Substitutions in a nanobody against Lactococcus pai 1

The target is protease synthase and sporulation negative regulatory protein pai 1, from Lactococcus.

Target sequence: MTALQGLSIETFTETFGEQNPKADLNLYLKTAFSIHKLRQELDNPNNKFYFVFYEEFLVGYTKLKETKIHRNLVHYNTLEVERIYVKKEFQGCGIGKYLLEYACNKGRQLHKDYVYLSVWEKNEKALGFYKSQKFIESGKRVFNLGTLPQNDLIMMKKIGK

Starting nanobody, numbered sequentially along the chain: EVQLLESGGGEVQPGGSLRLSCAASGFAVGDDHMSWYRQAPGKQREWVSVIGKDGLTDYAESVKGRFTISRDNAKNTLYLQMSSLRAEDTAVYYCVRSVVTLIGNVISLLSYWGQGTLVTVKP

Here is the predicted structure of the unmutated complex.
């Protein structure tokens, strides 16, 4: 639990910390990665957490969530990559590529139509990476970083058939 | 008895091209993530590129647009096509196989390294 919380805070801060006010960042971290919130997520059977070791070091994790998306009057079964976090020192080692490929294979095993994720609109590296992996920008959502609303882009990849 | 044998290194002028090869044995190159890393003299190892089981690729920013990773499953060989070479590309280049295991909810990545091939870009 504490290791999961620490890794979540570290990776989120590394991604968003330079571009956002510290007060808004701290409020988000306190609510989103609280021990209580993380315990609730672990107890939900639709949430699957996977911990990544590169060699012998814990370097990241992913949270996959089974969900549904409604689009054009059609319900699609989806696998959401809600979190894919890799420590900064291990970014650029291809670990993100492996984790995303794992998520897609897991979605196929679970007979999902799509894998999807949200990417902060200012995270240009992540956007480029997901486009290179054949994800397509398919929408937007707003999340609150403390009191400051931020825009995420919804990226989707069709994995059925 | 996994083996990775790199070749194709050598001296080249700035702006030139080289193709590195990595002959693999003891496993199929299409079954695992395959990568190139490099190490310049006196520097830490640097990831260069990866090709996944799905055939999709990713590159370090310093080489994007200049390098292309590929593989030939029939020859069991990984390639790195390098173009527009620069002095900072001088390094020993390593072929790397990443083996992934999943036990419960733990994903472990283990790397197996070739011996390397030297690329020198003359000033």
């Amino acid at each position: 639990m504490t290791a999961l919380q620490g890794l979540s805070i570290e990776t989120f801060t590394e991604t968003f910390g330079e571009q956002n006010p510290k007060a808004d960042l701290n409020l988000y971290l306190k609510t989103a990665f609280s021990i209580h919130k993380l315990r609730q997520e672990l107890d939900n059977p639709n949430n699957k957490f996977y911990f990544v070791f590169y060699e012998e070091f814990l370097v990241g994790y992913t949270k996959l969530k089974e969900t549904k998306i409604h689009r054009n009057l059609v319900h699609y079964n989806t696998l959401e990559v809600e979190r894919i976090y890799v420590k900064k020192e291990f970014q650029g080692c291809g670990i993100g590529k492996y984790l995303l490929e794992y998520a897609c294979n897991k979605g196929r095993q679970l007979h999902k139509d799509y894998v999807y994720l949200s990417v902060w609109e200012k995270n240009e590296k992540a956007l480029g990476f997901y486009k290179s992996q054949k994800f397509i920008e398919s929408g937007k959502r707003v999340f609150n970083l403390g009191t400051l609303p931020q825009n995420d882009l919804i990226m989707m990849k069709k994995i059925g058939k | 008895e996994v083996q990775l044998l790199e070749s194709g290194g050598g001296e080249v002028q700035p702006g030139g091209s080289l193709r590195l090869s990595c002959a693999a044995s003891g496993f199929a190159v299409g079954d695992d993530h395959m990568s190139w890393y490099r190490q310049a003299p006196g520097k830490q190892r640097e990831w260069v590129s990866v090709i996944g089981k799905d055939g999709l690729t990713d590159y370090a920013e310093s080489v994007k647009g200049r390098f292309t990773i590929s593989r030939d499953n029939a020859k069991n060989t990984l390639y790195l096509q390098m173009s527009s070479l620069r002095a900072e590309d001088t390094a020993v280049y390593y072929c790397v196989r990443s083996v992934v295991t999943l036990i419960g909810n733990v994903i472990s990545l283990l790397s197996y390294w070739g011996q390397g091939t030297l690329v020198t870009v003359k000033p």

All structures and outcomes described here are computed rather than measured, and real binding may differ.

Round 1. Should the binder's L56T variant bind the target worse than the starting design?

Prediction: Yes, far worse. In the binder's CDR2, L56 rests against target Q133 and K134. With the shorter, more polar threonine, the binder cannot be placed reliably on the target, which suggests that leucine's nonpolar bulk matters here. L56 stays.

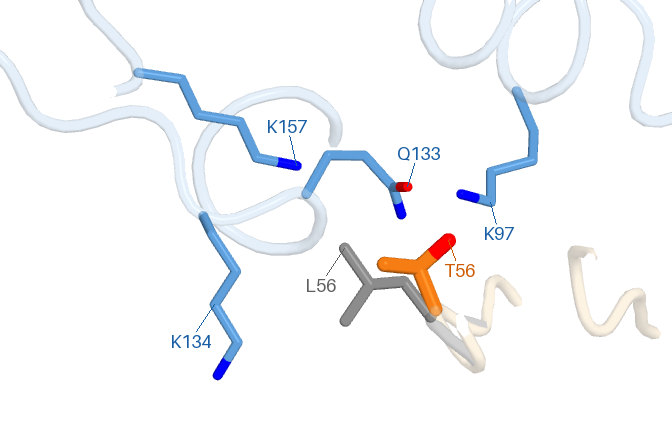
L56T laid onto the starting pose, with the old side chain gray, the new one orange and target K97, Q133, K134 and K157 blue. Only one of the repeated predictions is pictured each time, with dashes for its possible hydrogen bonds; the text counts only contacts that most of the models share.

Round 2. Is the V100G variant a stronger or weaker binder than the starting design?

Prediction: Stronger. V100 in CDR3 has no lasting contact with the target, and glycine only grazes target Y98. Binder H33 gains packing against target K97, while binder Y37 loses its hydrogen bond to target Y54, and binder N105 and I107 lose packing against target F51 and Y50, respectively. These contacts do not explain the gain, though glycine may let the loop settle more easily. V100G is carried forward.

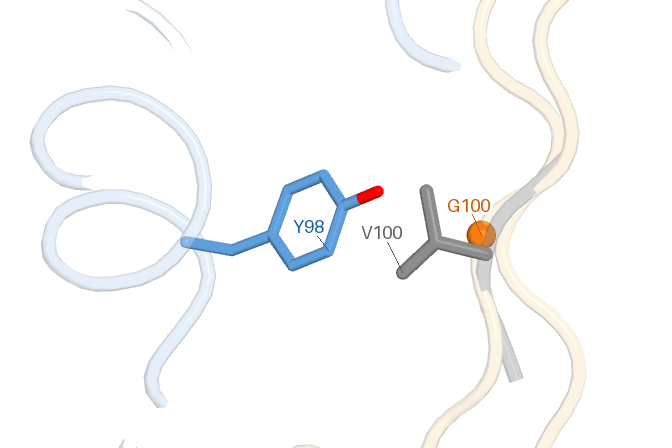
Binder V100G beside target Y98.

Round 3. If G104P were made in the best design so far, would binding suffer?

Prediction: Yes, severely. G104 in CDR3 only brushes target Y50, yet the proline variant has no dependable binding arrangement. The loop may need a backbone shape that glycine allows and proline's ring forbids. G104 stays.

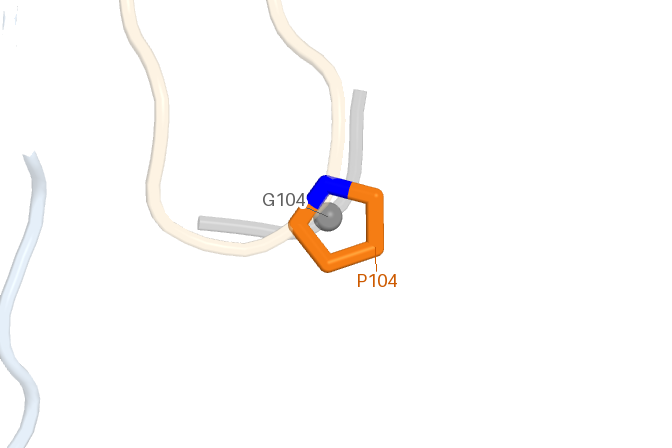
Binder G104P laid onto the earlier pose, with no target residue near enough to draw.

Round 4. What is the call on H33P: keep, cut or indifferent?

Prediction: Cut; binding worsens greatly. H33 in CDR1 lies against K97, Y98 and E101 on a target helix and hydrogen bonds to that glutamate. Proline retains only the contact with target Y98. It has neither histidine's reach nor a hydrogen bond donor, which probably accounts for the loss.

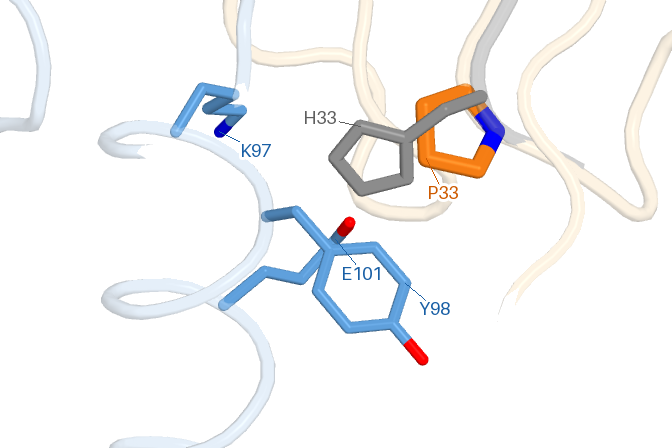
Binder H33P with target K97, Y98 and E101.

Round 5. After D58T, does the binder attach better than the best design so far?

Prediction: No, about as before. Aspartate and threonine at this CDR2 position both sit against target F129, so the contact seems not to need a negative charge. D58 stays.

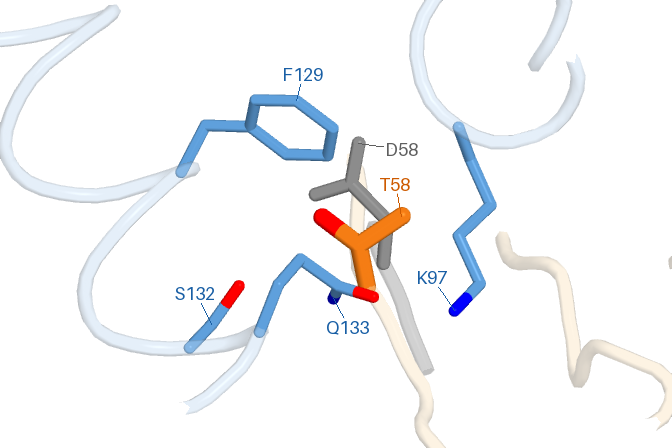
Binder D58T with target K97, F129, S132 and Q133.

Round 6. Should the I107T variant bind worse than the best design so far?

Prediction: Yes, much worse. I107 in CDR3 pairs its backbone with those of F51 and F53 on a target strand, and nestles against target V52, Y98 and Y102. With threonine, the modelled complex becomes uncertain. A smaller side chain bearing a hydroxyl is probably a poor match for this hydrophobic patch. I107 stays.

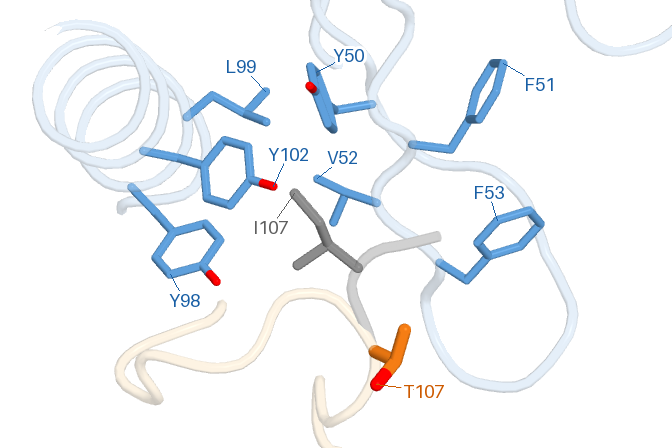
Binder I107T among target F51, V52, F53, Y98 and Y102.

Round 7. Is the G52Y variant a stronger or weaker binder than the best design so far?

Prediction: Weaker. G52 in CDR2 makes only glancing contact with target K97 and E101. Tyrosine presses against target K97 and Q133, and the backbone of binder G100 gains a hydrogen bond to target Y98. However, binder H33 and K53 both lose their hydrogen bonds to target E101, and H33 also stops packing against it. The large ring appears to disrupt more than it adds, and G52 stays.

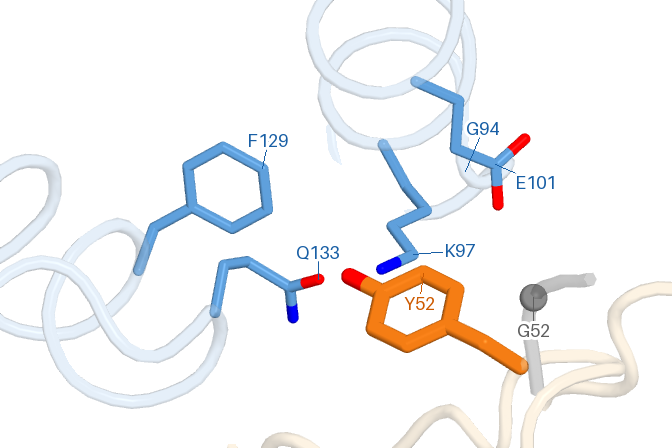
Binder G52Y with target G94, K97, E101, F129 and Q133.

Round 8. If K53R were made, would binding suffer?

Prediction: No, it would hold steady. K53 in CDR2 leans on target E101 and forms a backbone hydrogen bond to it. Arginine keeps that bond and trades the packing for a salt bridge. Charge pairs often add little when water competes for them, which may be the case here. K53 stays.

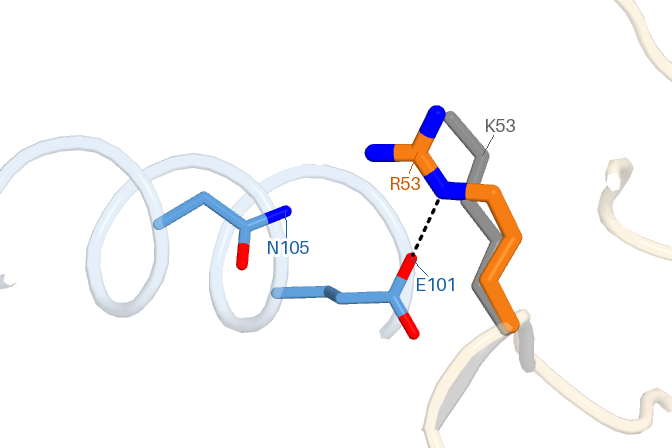
Binder K53R with target E101 and N105.

Round 9. Keep, cut or indifferent: where does D54E fall?

Prediction: Cut; binding worsens sharply. D54 in CDR2 forms a salt bridge with target K97. It also touches target E101 and makes a backbone hydrogen bond to it, despite their like charges. Glutamate preserves the charge but yields no trustworthy placement of the binder, so its extra carbon may be too much for this arrangement.

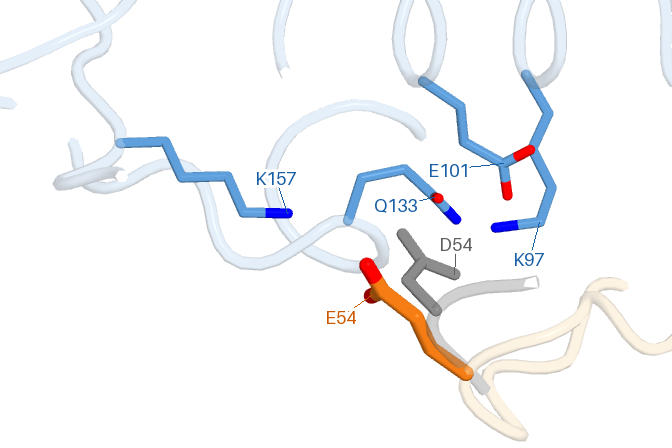
Binder D54E with target K97, E101, Q133 and K157.

Round 10. With V100G now in place, does L56T make the binder attach better than before?

Prediction: No, it attaches less well. Binder L56 packs against target Q133 and K134. Threonine keeps the K134 contact and forms hydrogen bonds with target K97 and Q133. Binder D54 gains a salt bridge to target K157 but loses packing against target E101, and binder N105 regains packing against target F51. The new polar bonds apparently do not make up for leucine's nonpolar surface. L56 stays.

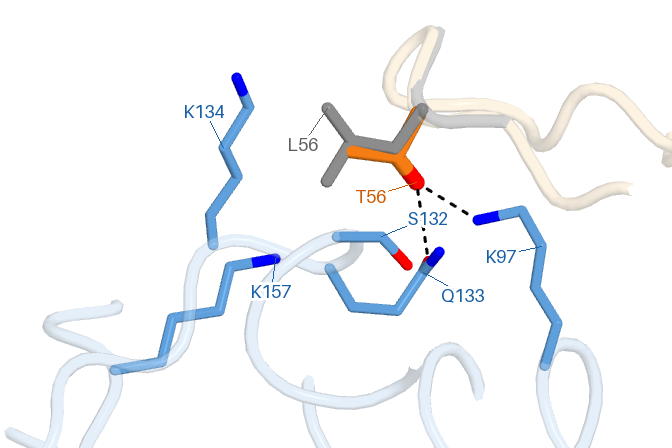
Binder L56T with target K97, S132, Q133, K134 and K157.

Round 11. Should the L110R variant bind worse than the best design so far?

Prediction: No, it should bind better. L110 in CDR3 has no consistent partner on the target. Arginine just reaches target E55, and neighbouring binder S111 gains a backbone hydrogen bond to the same residue. A positive charge plausibly suits the acidic target loop that holds E55 and E56. L110R is carried forward with V100G.

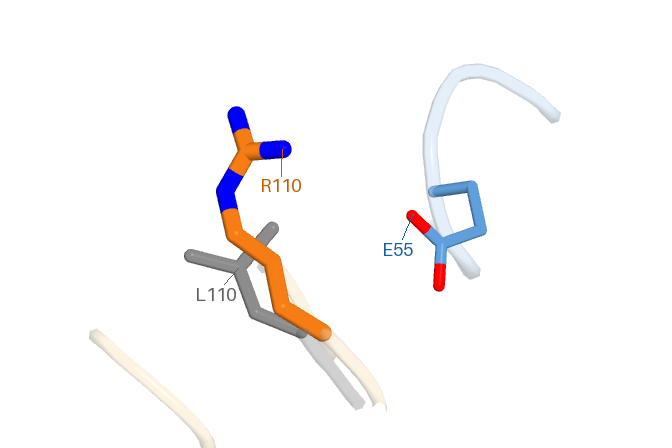
Binder L110R beside target E55.

Round 12. Is the D54P variant a stronger or weaker binder than the best design so far?

Prediction: Far weaker. No reliable complex emerges for this variant. Proline lacks the charge that pairs binder D54 with target K97, and it has no backbone NH to offer target E101. Either loss, or a stiffened CDR2, could be responsible. D54 stays.

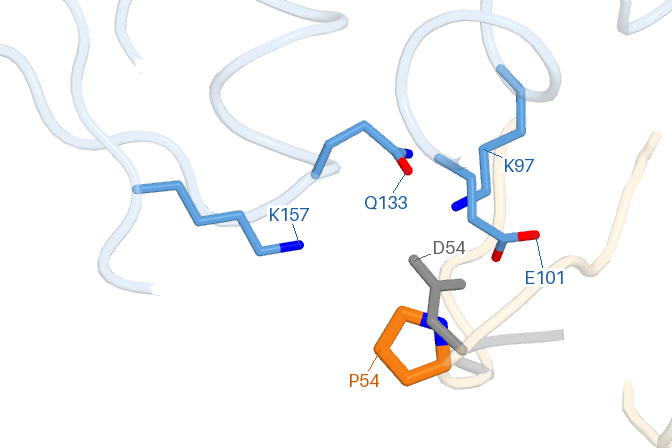
Binder D54P laid onto the earlier pose, with target K97, E101, Q133 and K157.

Round 13. If S98L were made, would binding suffer?

Prediction: No, it would improve. Binder S98 in CDR3 makes no persistent contact, whereas leucine reaches target Y54 and Y98. Binder S111 adds packing against target Y54 and a hydrogen bond to target E55, while binder K53 and I107 give up packing against target E101 and Y98, respectively. Leucine probably fills a space beside the two aromatic rings that serine leaves open. S98L joins V100G and L110R.

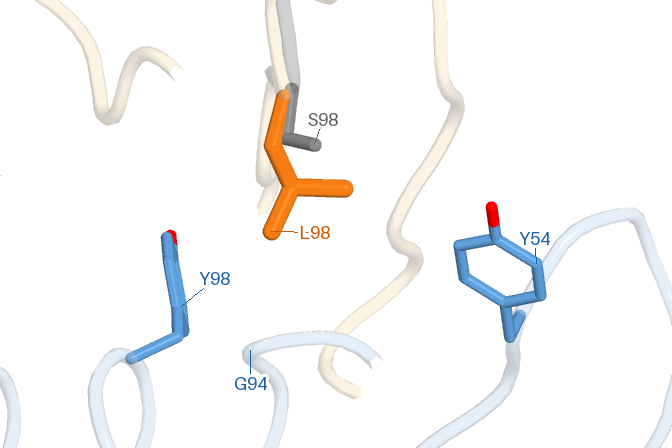
Binder S98L with target Y54, G94 and Y98.

Round 14. What is the call on K53T: keep, cut or indifferent?

Prediction: Indifferent; binding is flat. Threonine preserves lysine's backbone hydrogen bond to target E101 and adds one from its side chain, but binder D54 loses its own backbone bond to that glutamate. The changes may simply cancel. K53 stays.

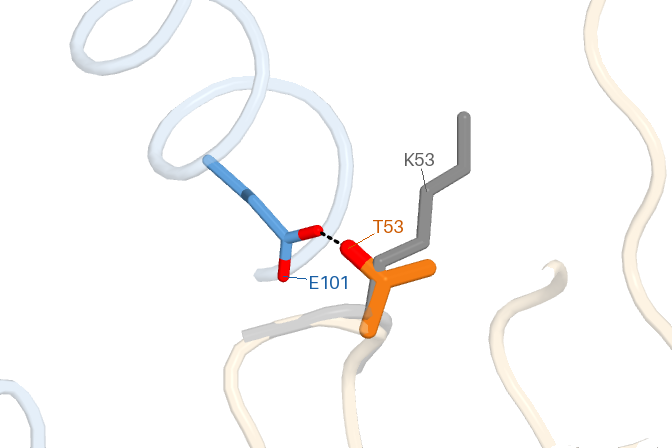
Binder K53T beside target E101.

Round 15. After D54H, does the binder attach better than the best design so far?

Prediction: No, it attaches far less well. Aspartate's salt bridge to target K97 and its contacts with target E101 give way to a hydrogen bond to target N105. Binder W47 and D58 also lose packing against target C93 and F129, respectively, and binder T57 loses its backbone hydrogen bond to target Q133. The small acidic residue seems to help seat this whole side of the binder, and D54 stays.

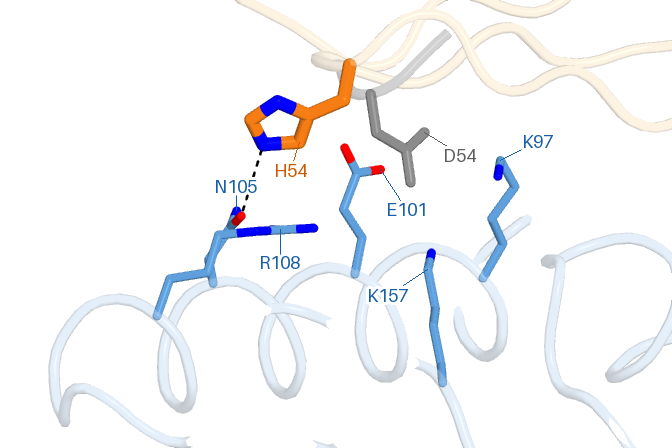
Binder D54H with target K97, E101, N105, R108 and K157.

Round 16. Should the binder's N105L variant bind worse than the best design so far?

Prediction: No, about the same. Binder N105 in CDR3 lies against target F51 and shares a backbone hydrogen bond with it. Leucine loses the packing but keeps the bond, suggesting that the backbone does most of the work here. The asparagine stays.

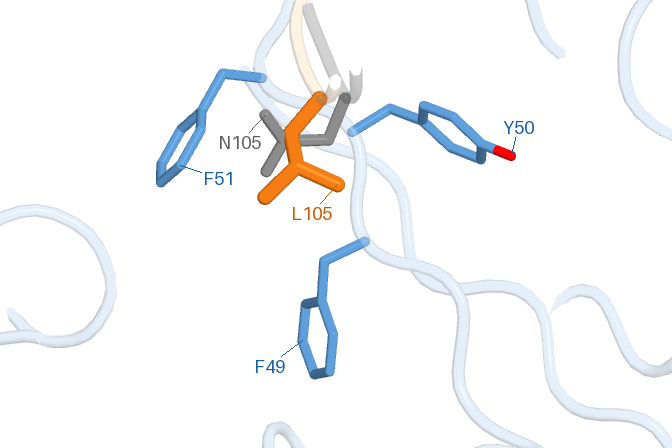
Binder N105L with target F49, Y50 and F51.

Round 17. With S98L and L110R now present, does D58T give a stronger or weaker binder?

Prediction: Neither; it is about on par with the best design so far. Threonine again takes over aspartate's contact with target F129, so either small side chain appears adequate. D58 stays.

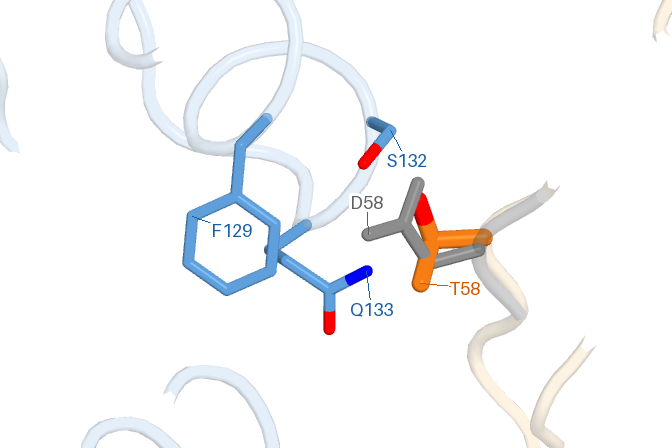
Binder D58T with target F129, S132 and Q133.

Round 18. If I107V were made, would binding suffer?

Prediction: Yes, it would. Valine maintains the backbone pairing with target F51 and F53 but loses isoleucine's packing against target Y50 and Y102. Although still hydrophobic, it is one carbon smaller and apparently falls short of those rings. I107 stays.

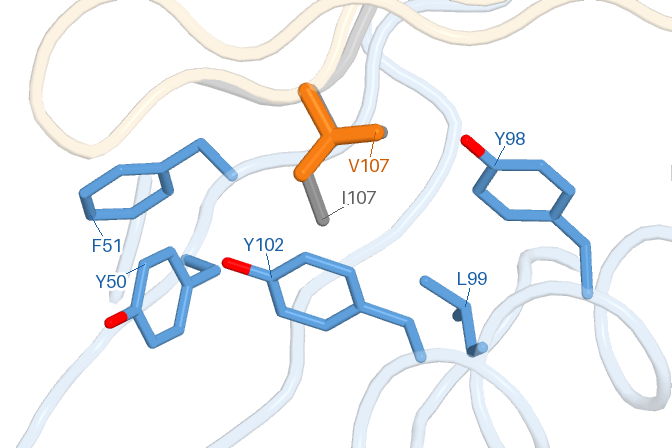
Binder I107V with target Y50, F51, Y98, L99 and Y102.

The best design overall carries S98L, V100G and L110R. It is predicted to bind far better than the starting design, and its interface is modelled with confidence.

Final sequence: EVQLLESGGGEVQPGGSLRLSCAASGFAVGDDHMSWYRQAPGKQREWVSVIGKDGLTDYAESVKGRFTISRDNAKNTLYLQMSSLRAEDTAVYYCVRLVGTLIGNVISLRSYWGQGTLVTVKP

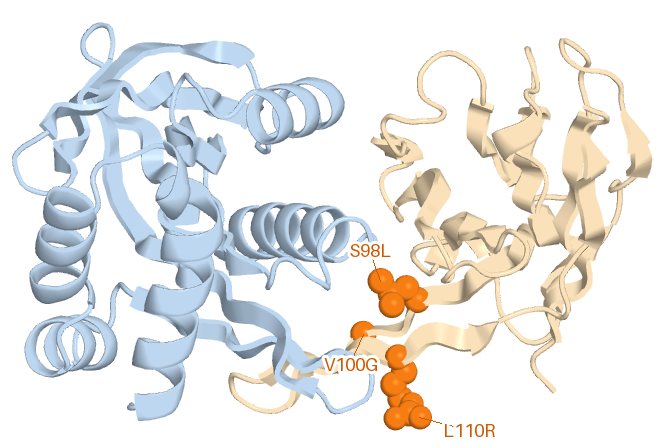
The final complex, with the target pale blue, the binder pale orange and the substitutions S98L, V100G and L110R marked by orange spheres.

The predictions favor a binder whose CDR3 runs along the target from F51 to E55, paired through the backbones of binder N105, I107 and L109. Beside that pairing, they favor hydrophobic side chains large enough to reach the target's tyrosines: isoleucine at binder position 107 for target Y50 and Y102, and leucine at 98, alongside L109, for target Y54 and Y98. Arginine suits binder position 110, where it forms salt bridges with target E55 and E56 in the final model.

Around target K97 and E101, the predictions favor histidine at binder position 33 and aspartate at 54, with leucine at 56 against target Q133 and K134. The binder has more latitude at 53 (lysine, arginine or threonine), 58 (aspartate or threonine) and 105 (asparagine or leucine), while glycine is preferred to the alternatives tried at 52, 100 and 104. The substitutions predicted to weaken it, and so to avoid, are proline at 33, 54 or 104, glutamate or histidine at 54, bulky tyrosine at 52, threonine at 56 or 107, and even the modest trim to valine at 107.